Side-chain replacements in a minibinder against a Crp/Fnr family regulator

The surface covered by the binder comprised a helix near the target's C-terminus, the loop following it and neighbouring strands. The target was a Crp/Fnr family transcriptional regulator from a Chloroflexota bacterium, and the 74-residue minibinder met it with two helices and their connecting loop.

Target sequence: MVSQELLRRHTFFASFDEPQRKLLAQITDEIHCAAGRTFFEEGESADALYLLLSGSVDLYFNVLTEQHGEFLIGEVNPGEPFAISALIPPYILQHTARAGKPCHVLKLDARALRALSDKDATLGYILMRHITQAAMERLHFTRIQLAAAQVRTPEPEMAFA

Starting binder: MSEALRERLDREIRRALRNALERYGALEGESLGKLRAALIHILVVYFGVDEREARRFVSRVISEFLAEYRRENS

A model of the two together, with the target as the first chain:
């Protein structure tokens, strides 16, 4: 549990009213960690939604054919949520998340968030809007990675007269 | 564009370029031109960056990255 004052300082929570922020504060834990902390791994059940307050978090997906087979696919910056699968069925983490710098993070219990959303549809709508915005931003950055992945040098077999 | 967005785009573009070069061995000619155009388009359409600014930024990041990469691998 954290203070409502802490929540009021961050844009993510400005969209909620005071009673809603009070409920959210009751289900939120504060984490400070060093660089290299793994918050969760791809394929695990999503038990929390996280909000990055300071630092940086790297997102990976795993490839079984390589040693530790992790591909860096994006980053999370201050003000952004991660582990958004906590609110999206089937609630399975789609990325491994690791601190790239020392981080200050809020961790919101996923079951409690879903229960609050079931009871207060306006709170649920605001949450879904936030995580939809985060997903769209990741798509925009993913387009950069995809564009670069589409370039190729000509191969001898692909050379045409 | 804001300083924060500029720094993040710089990191993301450089990471993408490094991954492409490590996978394919080279970025040059028509492929490089298409990539530059695609990156400019992405910044303008999806990130709302001014077109002249996007062109300068993307061209600068690519040029600097390739010079750095050539020094590392020459």
């Amino acid at each position: 549990m954290v203070s409502q004052e802490l929540l009021r300082r961050h844009t993510f929570f400005a969209s909620f009213d005071e009673p809603q922020r009070k409920l959210l504060a009751q289900i939120t834990d504060e984490i400070h960690c060093a660089a290299g902390r793994t918050f969760f791994e791809e394929g695990e059940s999503a038990d929390a939604l996280y909000l990055l307050l300071s630092g940086s978090v790297d997102l990976y997906f795993n490839v079984l054919t390589e040693q530790h087979g992790e591909f860096l696919i994006g980053e999370v910056n201050p003000g952004e949520p991660f582990a958004i699968s906590a609110l999206i069925p089937p609630y399975i983490l789609q990325h491994t998340a690791r601190a790239g710098k020392p981080c200050h993070v809020l961790k919101l219990d996923a079951r409690a968030l879903r229960a609050l959303s079931d009871k207060d549809a306006t709170l649920g709508y605001i949450l879904m809007r936030h995580i939809t915005q985060a997903a769209m931003e990741r798509l925009h950055f993913t387009r950069i990675q995809l564009a670069a992945a589409q370039v190729r040098t000509p191969e001898p077999e692909m050379a045409f007269a | 564009m804001s300083e924060a967005l500029r720094e993040r785009l710089d990191r993301e573009i450089r990471r993408a370029l490094r991954n492409a070069l490590e996978r394919y061995g080279a970025l040059e000619g028509e492929s490089l031109g298409k990539l530059r155009a695609a990156l400019i388009h992405i910044l303008v359409v999806y990130f709302g960056v001014d077109e002249r600014e996007a062109r300068r930024f993307v061209s600068r990041v690519i040029s600097e990255f390739l010079a750095e990469y050539r020094r590392e691998n020459s």

All structures and outcomes came from computational prediction, and none was measured experimentally. Each mutant was compared with the parent, the best design up to that point. Residues named below position 50 belong to the binder, and those above it to the target.

1. Arg8 was changed to Glu and Leu17 to Lys, both in the first helix. Arg8 had formed salt bridges with target Glu75 and Glu80, while Leu17 had no persistent target contact. Binding was predicted to weaken sharply, and the complex could not be modelled reliably. Charge repulsion at position 8 was a plausible cause, although Lys17 may also have disturbed the fold.

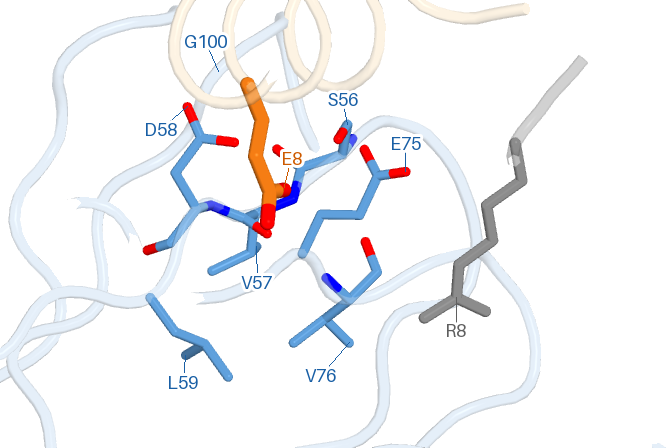
Arg8 to Glu, overlaid on the parent's pose near target Asp58, Glu75 and Val76, with the old side chain gray, the new one orange and target residues blue. In every panel, a dashed line is a polar contact in that particular model; the text counts only contacts that most of the models share.

2. Loop residue Tyr24, which lay against target Ala149, Val151 and Arg152, became Gly. This was predicted to strengthen binding, and the mutant became the parent. Gly24 only grazed Thr153 and Pro154, but binder Ala26 gained a backbone hydrogen bond with Arg152. Removing the ring probably let the two loops settle together.

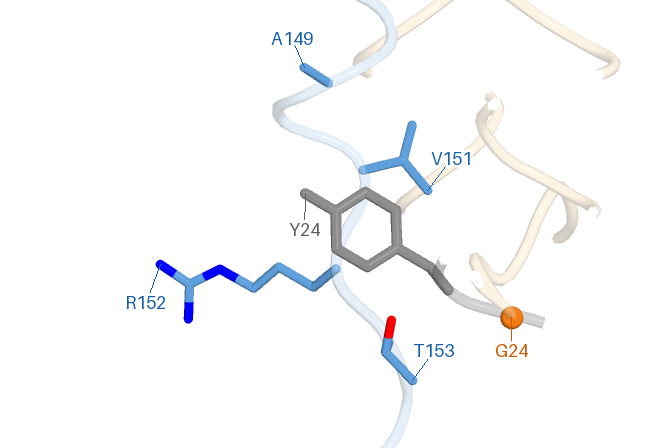
Tyr24 to Gly, with target Ala149, Val151, Arg152 and Thr153.

3. Glu12 was replaced by Ser, and Ser31 by Asp. In the first helix, Glu12 had hydrogen-bonded to target Gln145 near the like-charged Glu75; in the second, Ser31 had brushed Val151. The pair was predicted to strengthen binding and was carried forward. Ser12 kept the Gln145 bonds without the repulsion, and Asp31 formed a salt bridge with Arg152. Either could have supplied the gain.

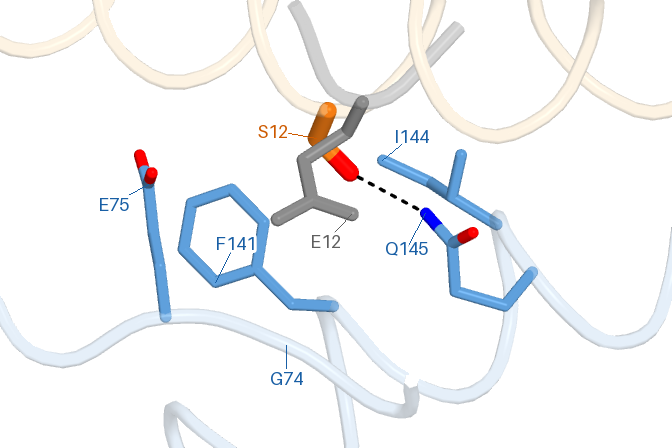
Glu12 to Ser, with target Glu75, Phe141 and Gln145.

4. Leu9 to Gly was combined with Arg23 to Trp. Leu9 had rested on target Phe141, and Arg23 had hydrogen-bonded to Thr153 and the backbone of Ala148, Ala149 and Val151. Weaker binding was predicted. Gly9 scarcely reached Phe141, while Trp23 lay against Arg152, which lost its bonds to binder Ala26 and Asp31. Both ends of the first helix had apparently lost support.

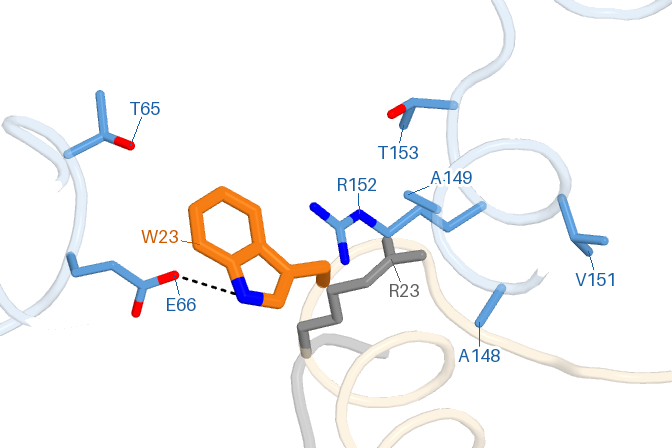
Arg23 to Trp, with target Ala148, Ala149, Val151, Arg152 and Thr153.

5. Ala16, which sat against target Gln145, and Arg23, which bonded to the end of the target helix, both became Lys. The mutant was predicted to weaken binding greatly. Lys16 reached Ile73 and Ile144, but binder Ser12 lost its hydrogen bonds to Gln145, and Lys23 reproduced none of the arginine's bonds. Positive charge alone seemed insufficient at position 23, and Lys16 may have crowded the helices.

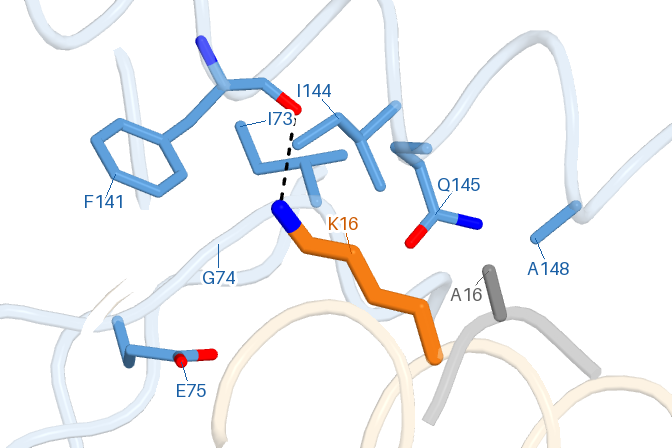
Ala16 to Lys, with target Ile73, Phe141, Ile144 and Gln145.

6. Arg8 was changed to Ala and Arg15 to Lys. Arg8 had paired with target Glu80 and Glu137, and Arg15 with Asp58 and Glu75. Predicted binding weakened. Lys15 preserved its salt bridges whereas Ala8 could form none, making position 8 the likelier source of the loss.

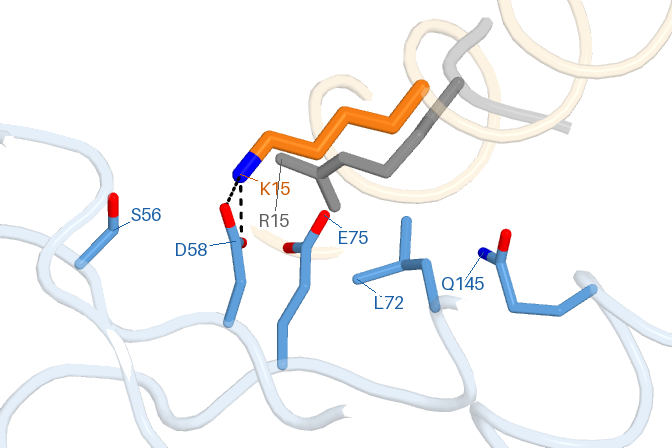
Arg15 to Lys, with target Asp58, Leu72 and Glu75.

7. Arg8 to Asn and Leu9 to Asp altered neighbours that both touched target Phe141, with Arg8 also engaging nearby glutamates. A large loss of binding was predicted, and no dependable pose emerged. Removing a positive charge and adding a negative one probably suited neither the acidic patch nor the aromatic ring.

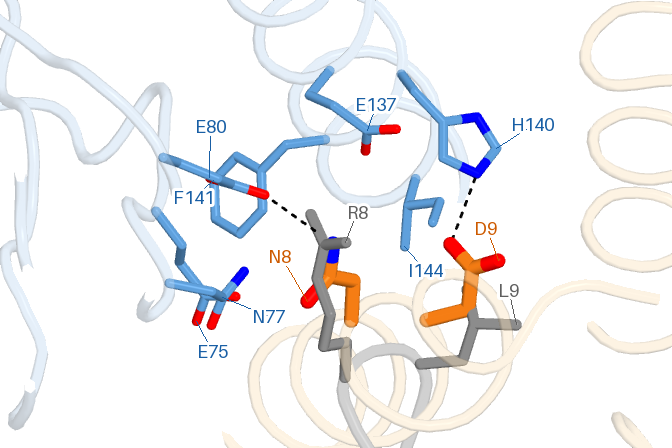
Arg8 to Asn and Leu9 to Asp, with target Glu80, Glu137 and Phe141.

8. Ala16, beside target Gln145, was replaced by Glu alone. This was predicted to weaken binding. Glu16 made its own hydrogen bond to Gln145, but binder Ser12 lost its bonds to that residue and Arg15 left Leu72. The longer side chain appeared to disrupt more than it added.

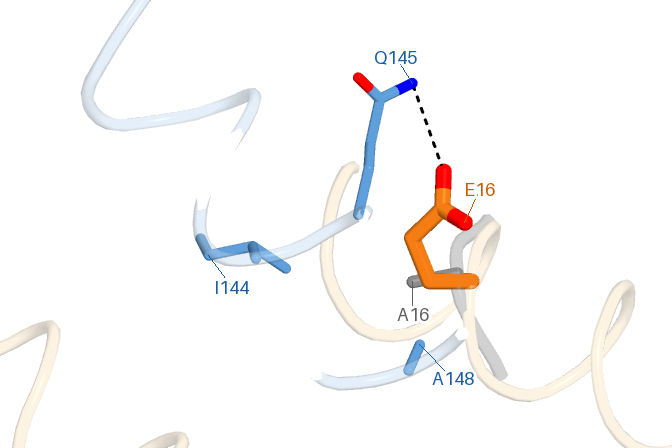
Ala16 to Glu, with target Ile144, Gln145 and Ala148.

9. The same Ala16, facing Gln145, was next changed to Asp. Binding was predicted to weaken severely. Asp16 still touched Gln145, but the Ser12 hydrogen bonds disappeared, as with Lys and Glu. The site seemed to tolerate little beyond a methyl group, and the low helix propensity of Asp may have added to the cost.

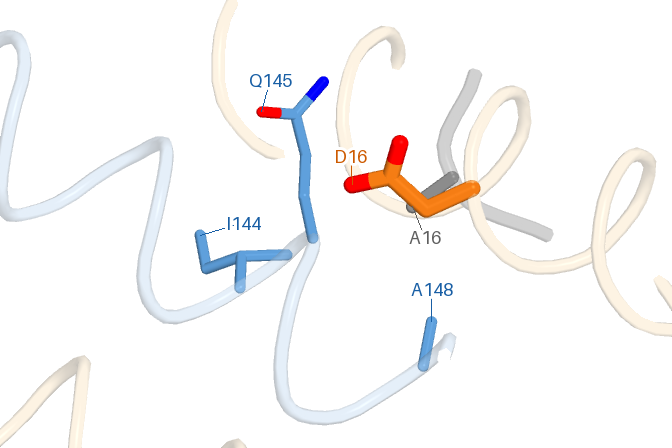
Ala16 to Asp, with target Ile144, Gln145 and Ala148.

10. Ile13 became Val and Arg15 became Leu. Ile13 had only skimmed target Ile144, while Arg15 had touched Leu72 and paired with Asp58 and Glu75. Stronger binding was predicted, and this mutant became the parent. Val13 remained marginal, Leu15 packed against Leu72 and Gln145, and binder Ala16 gained a backbone hydrogen bond to Gln145. Closer packing may have outweighed the lost salt bridges, although neither replacement was tested alone.

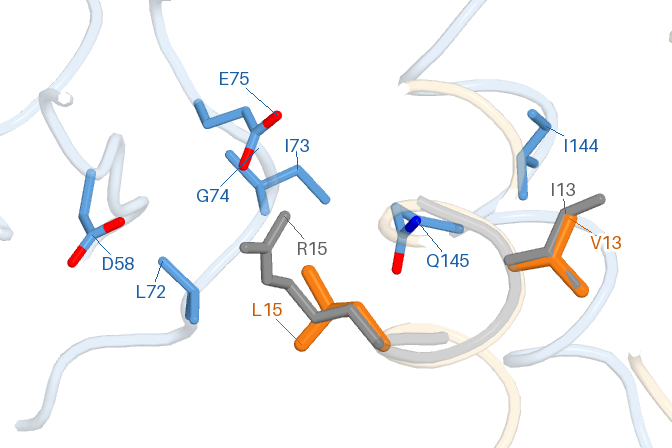
Arg15 to Leu and Ile13 to Val, with target Asp58, Leu72, Glu75, Ile144 and Gln145.

11. In the second helix, Leu35 was changed to Met and Leu43 to Asn. Leu35 had covered target Ala147, Ala148 and Val151, while Leu43 lay at the edge of Ile144. The pair was predicted to weaken binding substantially. Met35 lost Ala147, and Asn43 made no lasting target contact. These modest changes hardly explained so large an effect; polar Asn may have unsettled the binder's core.

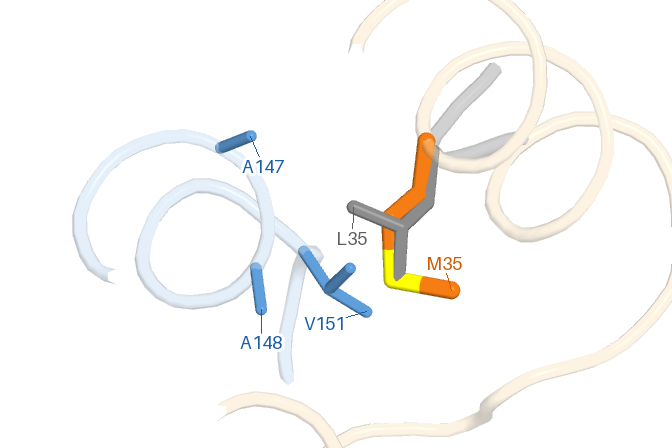
Leu35 to Met, with target Ala147, Ala148 and Val151.

12. Leu39, which rested on target Ile144 from the second helix, became Glu. Predicted binding fell steeply, leaving no trustworthy model of the complex. Burying a carboxylate against this hydrophobic surface was the likely penalty.

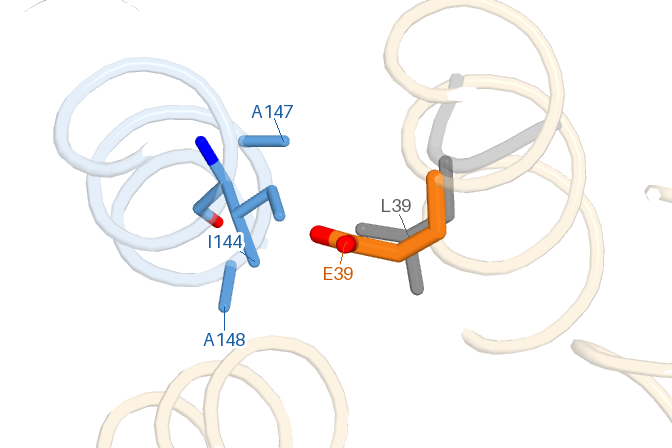
Leu39 to Glu, overlaid on the parent's pose, with target Ile144, Ala147 and Ala148.

13. Arg11 to Gln was paired with Leu15 to Met. Arg11 had formed a salt bridge with target Glu75 and a hydrogen bond with Asn77; Leu15 had touched Leu72 and Gln145. Much weaker binding was predicted. Gln11 retained only glancing contacts, and Met15 left Gln145 for Ile73 and Gly74. Both the lost charge pair and the shifted packing could have contributed.

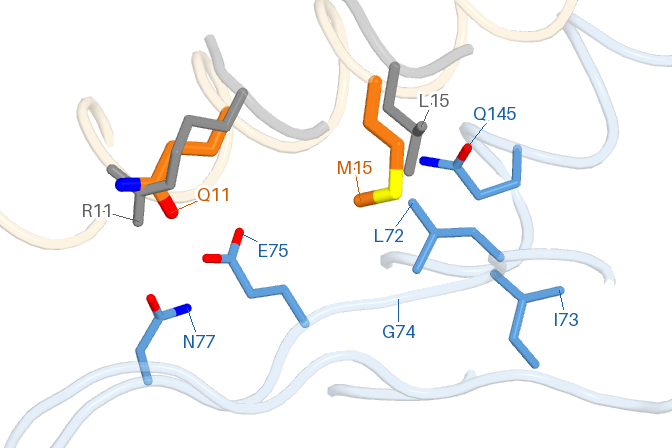
Leu15 to Met and Arg11 to Gln, with target Leu72, Ile73, Glu75, Asn77 and Gln145.

14. Ser12, hydrogen-bonded to target Gln145, was changed to Glu, and Asp31, paired with Arg152, to Pro. The mutant was predicted to weaken binding. Glu12 found a salt bridge with Arg138, but Pro31 could not pair with Arg152, and binder Arg23 lost its bonds to the target backbone. A looser hold on the target loop probably contributed.

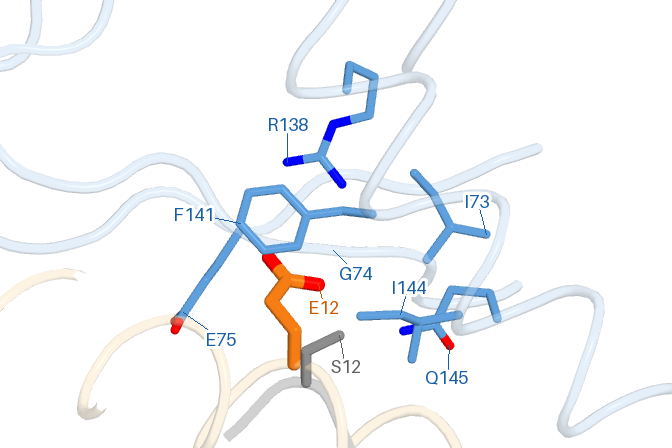
Ser12 to Glu, with target Glu75, Arg138, Phe141 and Gln145.

15. Loop residue Leu27 became Phe, and Leu35 became Gln. Both had touched target Val151, and Leu35 also Ala147 and Ala148. The prediction was for weaker binding. Phe27 made only a faint contact with Ala148, while Gln35 bonded to its backbone and lost Ala147. The new hydrogen bond apparently did not compensate for poorer nonpolar packing.

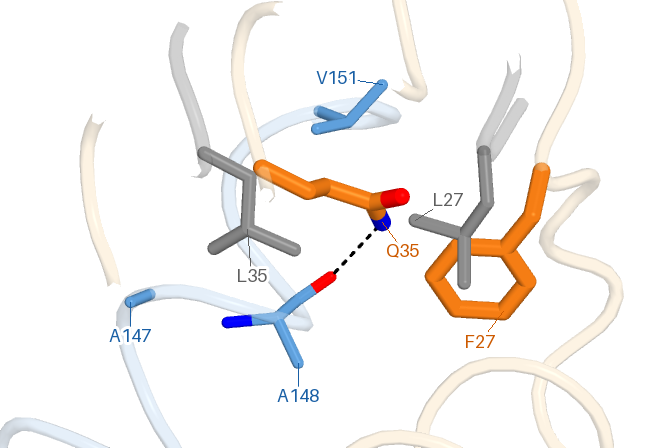
Leu35 to Gln and Leu27 to Phe, with target Ala147, Ala148 and Val151.

16. Ser12 to Glu and Leu15 to Arg restored the starting residues at two positions that contacted target Gln145. This was predicted to weaken binding. Glu12 again lay near Glu75, Arg15 bonded to the Leu72 backbone, and binder Ala16 lost its hydrogen bond to Gln145. Renewed repulsion may have mattered, but its share could not be separated from that of Arg15.

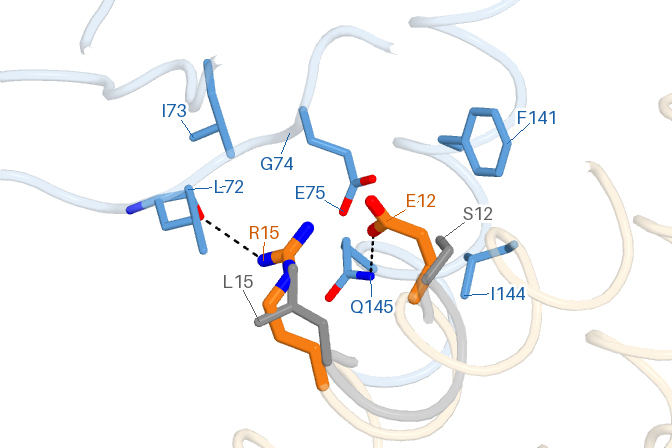
Ser12 to Glu and Leu15 to Arg, with target Leu72, Glu75, Phe141 and Gln145.

17. Asp31, the partner of target Arg152, was changed to Ala, and Phe47, which lay against His140, Phe141 and Ile144 from the second helix, to His. Binding was predicted to weaken. Ala31 gave up the salt bridge, and His47 bonded to the His140 backbone but lost Ile144. Either the missing charge or the more polar ring could have been responsible.

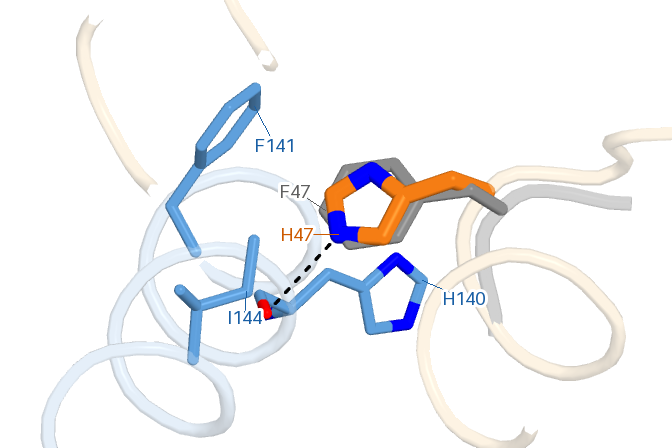
Phe47 to His, with target His140, Phe141 and Ile144.

The best design overall was mutant 10, which carried Ser12, Val13, Leu15, Gly24 and Asp31. Its interface was modelled with confidence, and it was predicted to bind far more strongly than the starting design.

Final binder: MSEALRERLDRSVRLALRNALERGGALEGEDLGKLRAALIHILVVYFGVDEREARRFVSRVISEFLAEYRRENS

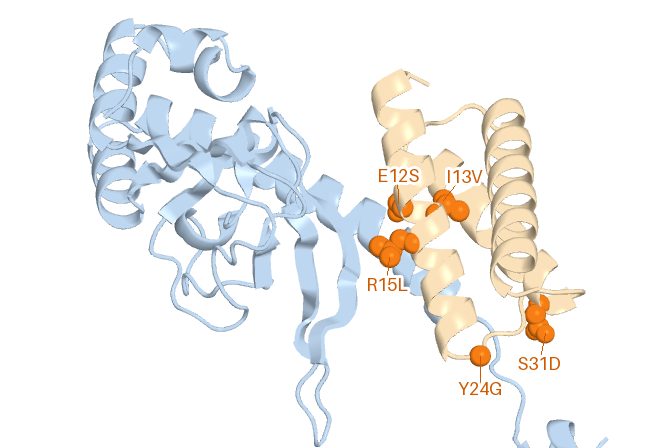
The final complex, with the target pale blue, the binder pale orange and side chains differing from the start as orange spheres.

The predictions favoured a nonpolar centre, with binder Leu9, Leu35, Leu39, Ile42 and Phe47 covering the target helix from Phe141 to Ala148. On one flank they favoured Arg8 and Arg11 facing the target's glutamates, with small, neutral Ser12 and Ala16 beside Gln145 and Leu15 against Leu72. On the other, they favoured Arg23 bonding to the target backbone, Gly24 leaving room for the loops to meet, and Asp31 opposite Arg152. They disfavoured polar residues in the centre, removal of the arginines at 8, 11 and 23, and larger, charged side chains at 16. Because most replacements came in pairs, the clearest individual evidence was for glycine over tyrosine at 24, alanine over acidic residues at 16, and leucine over glutamate at 39.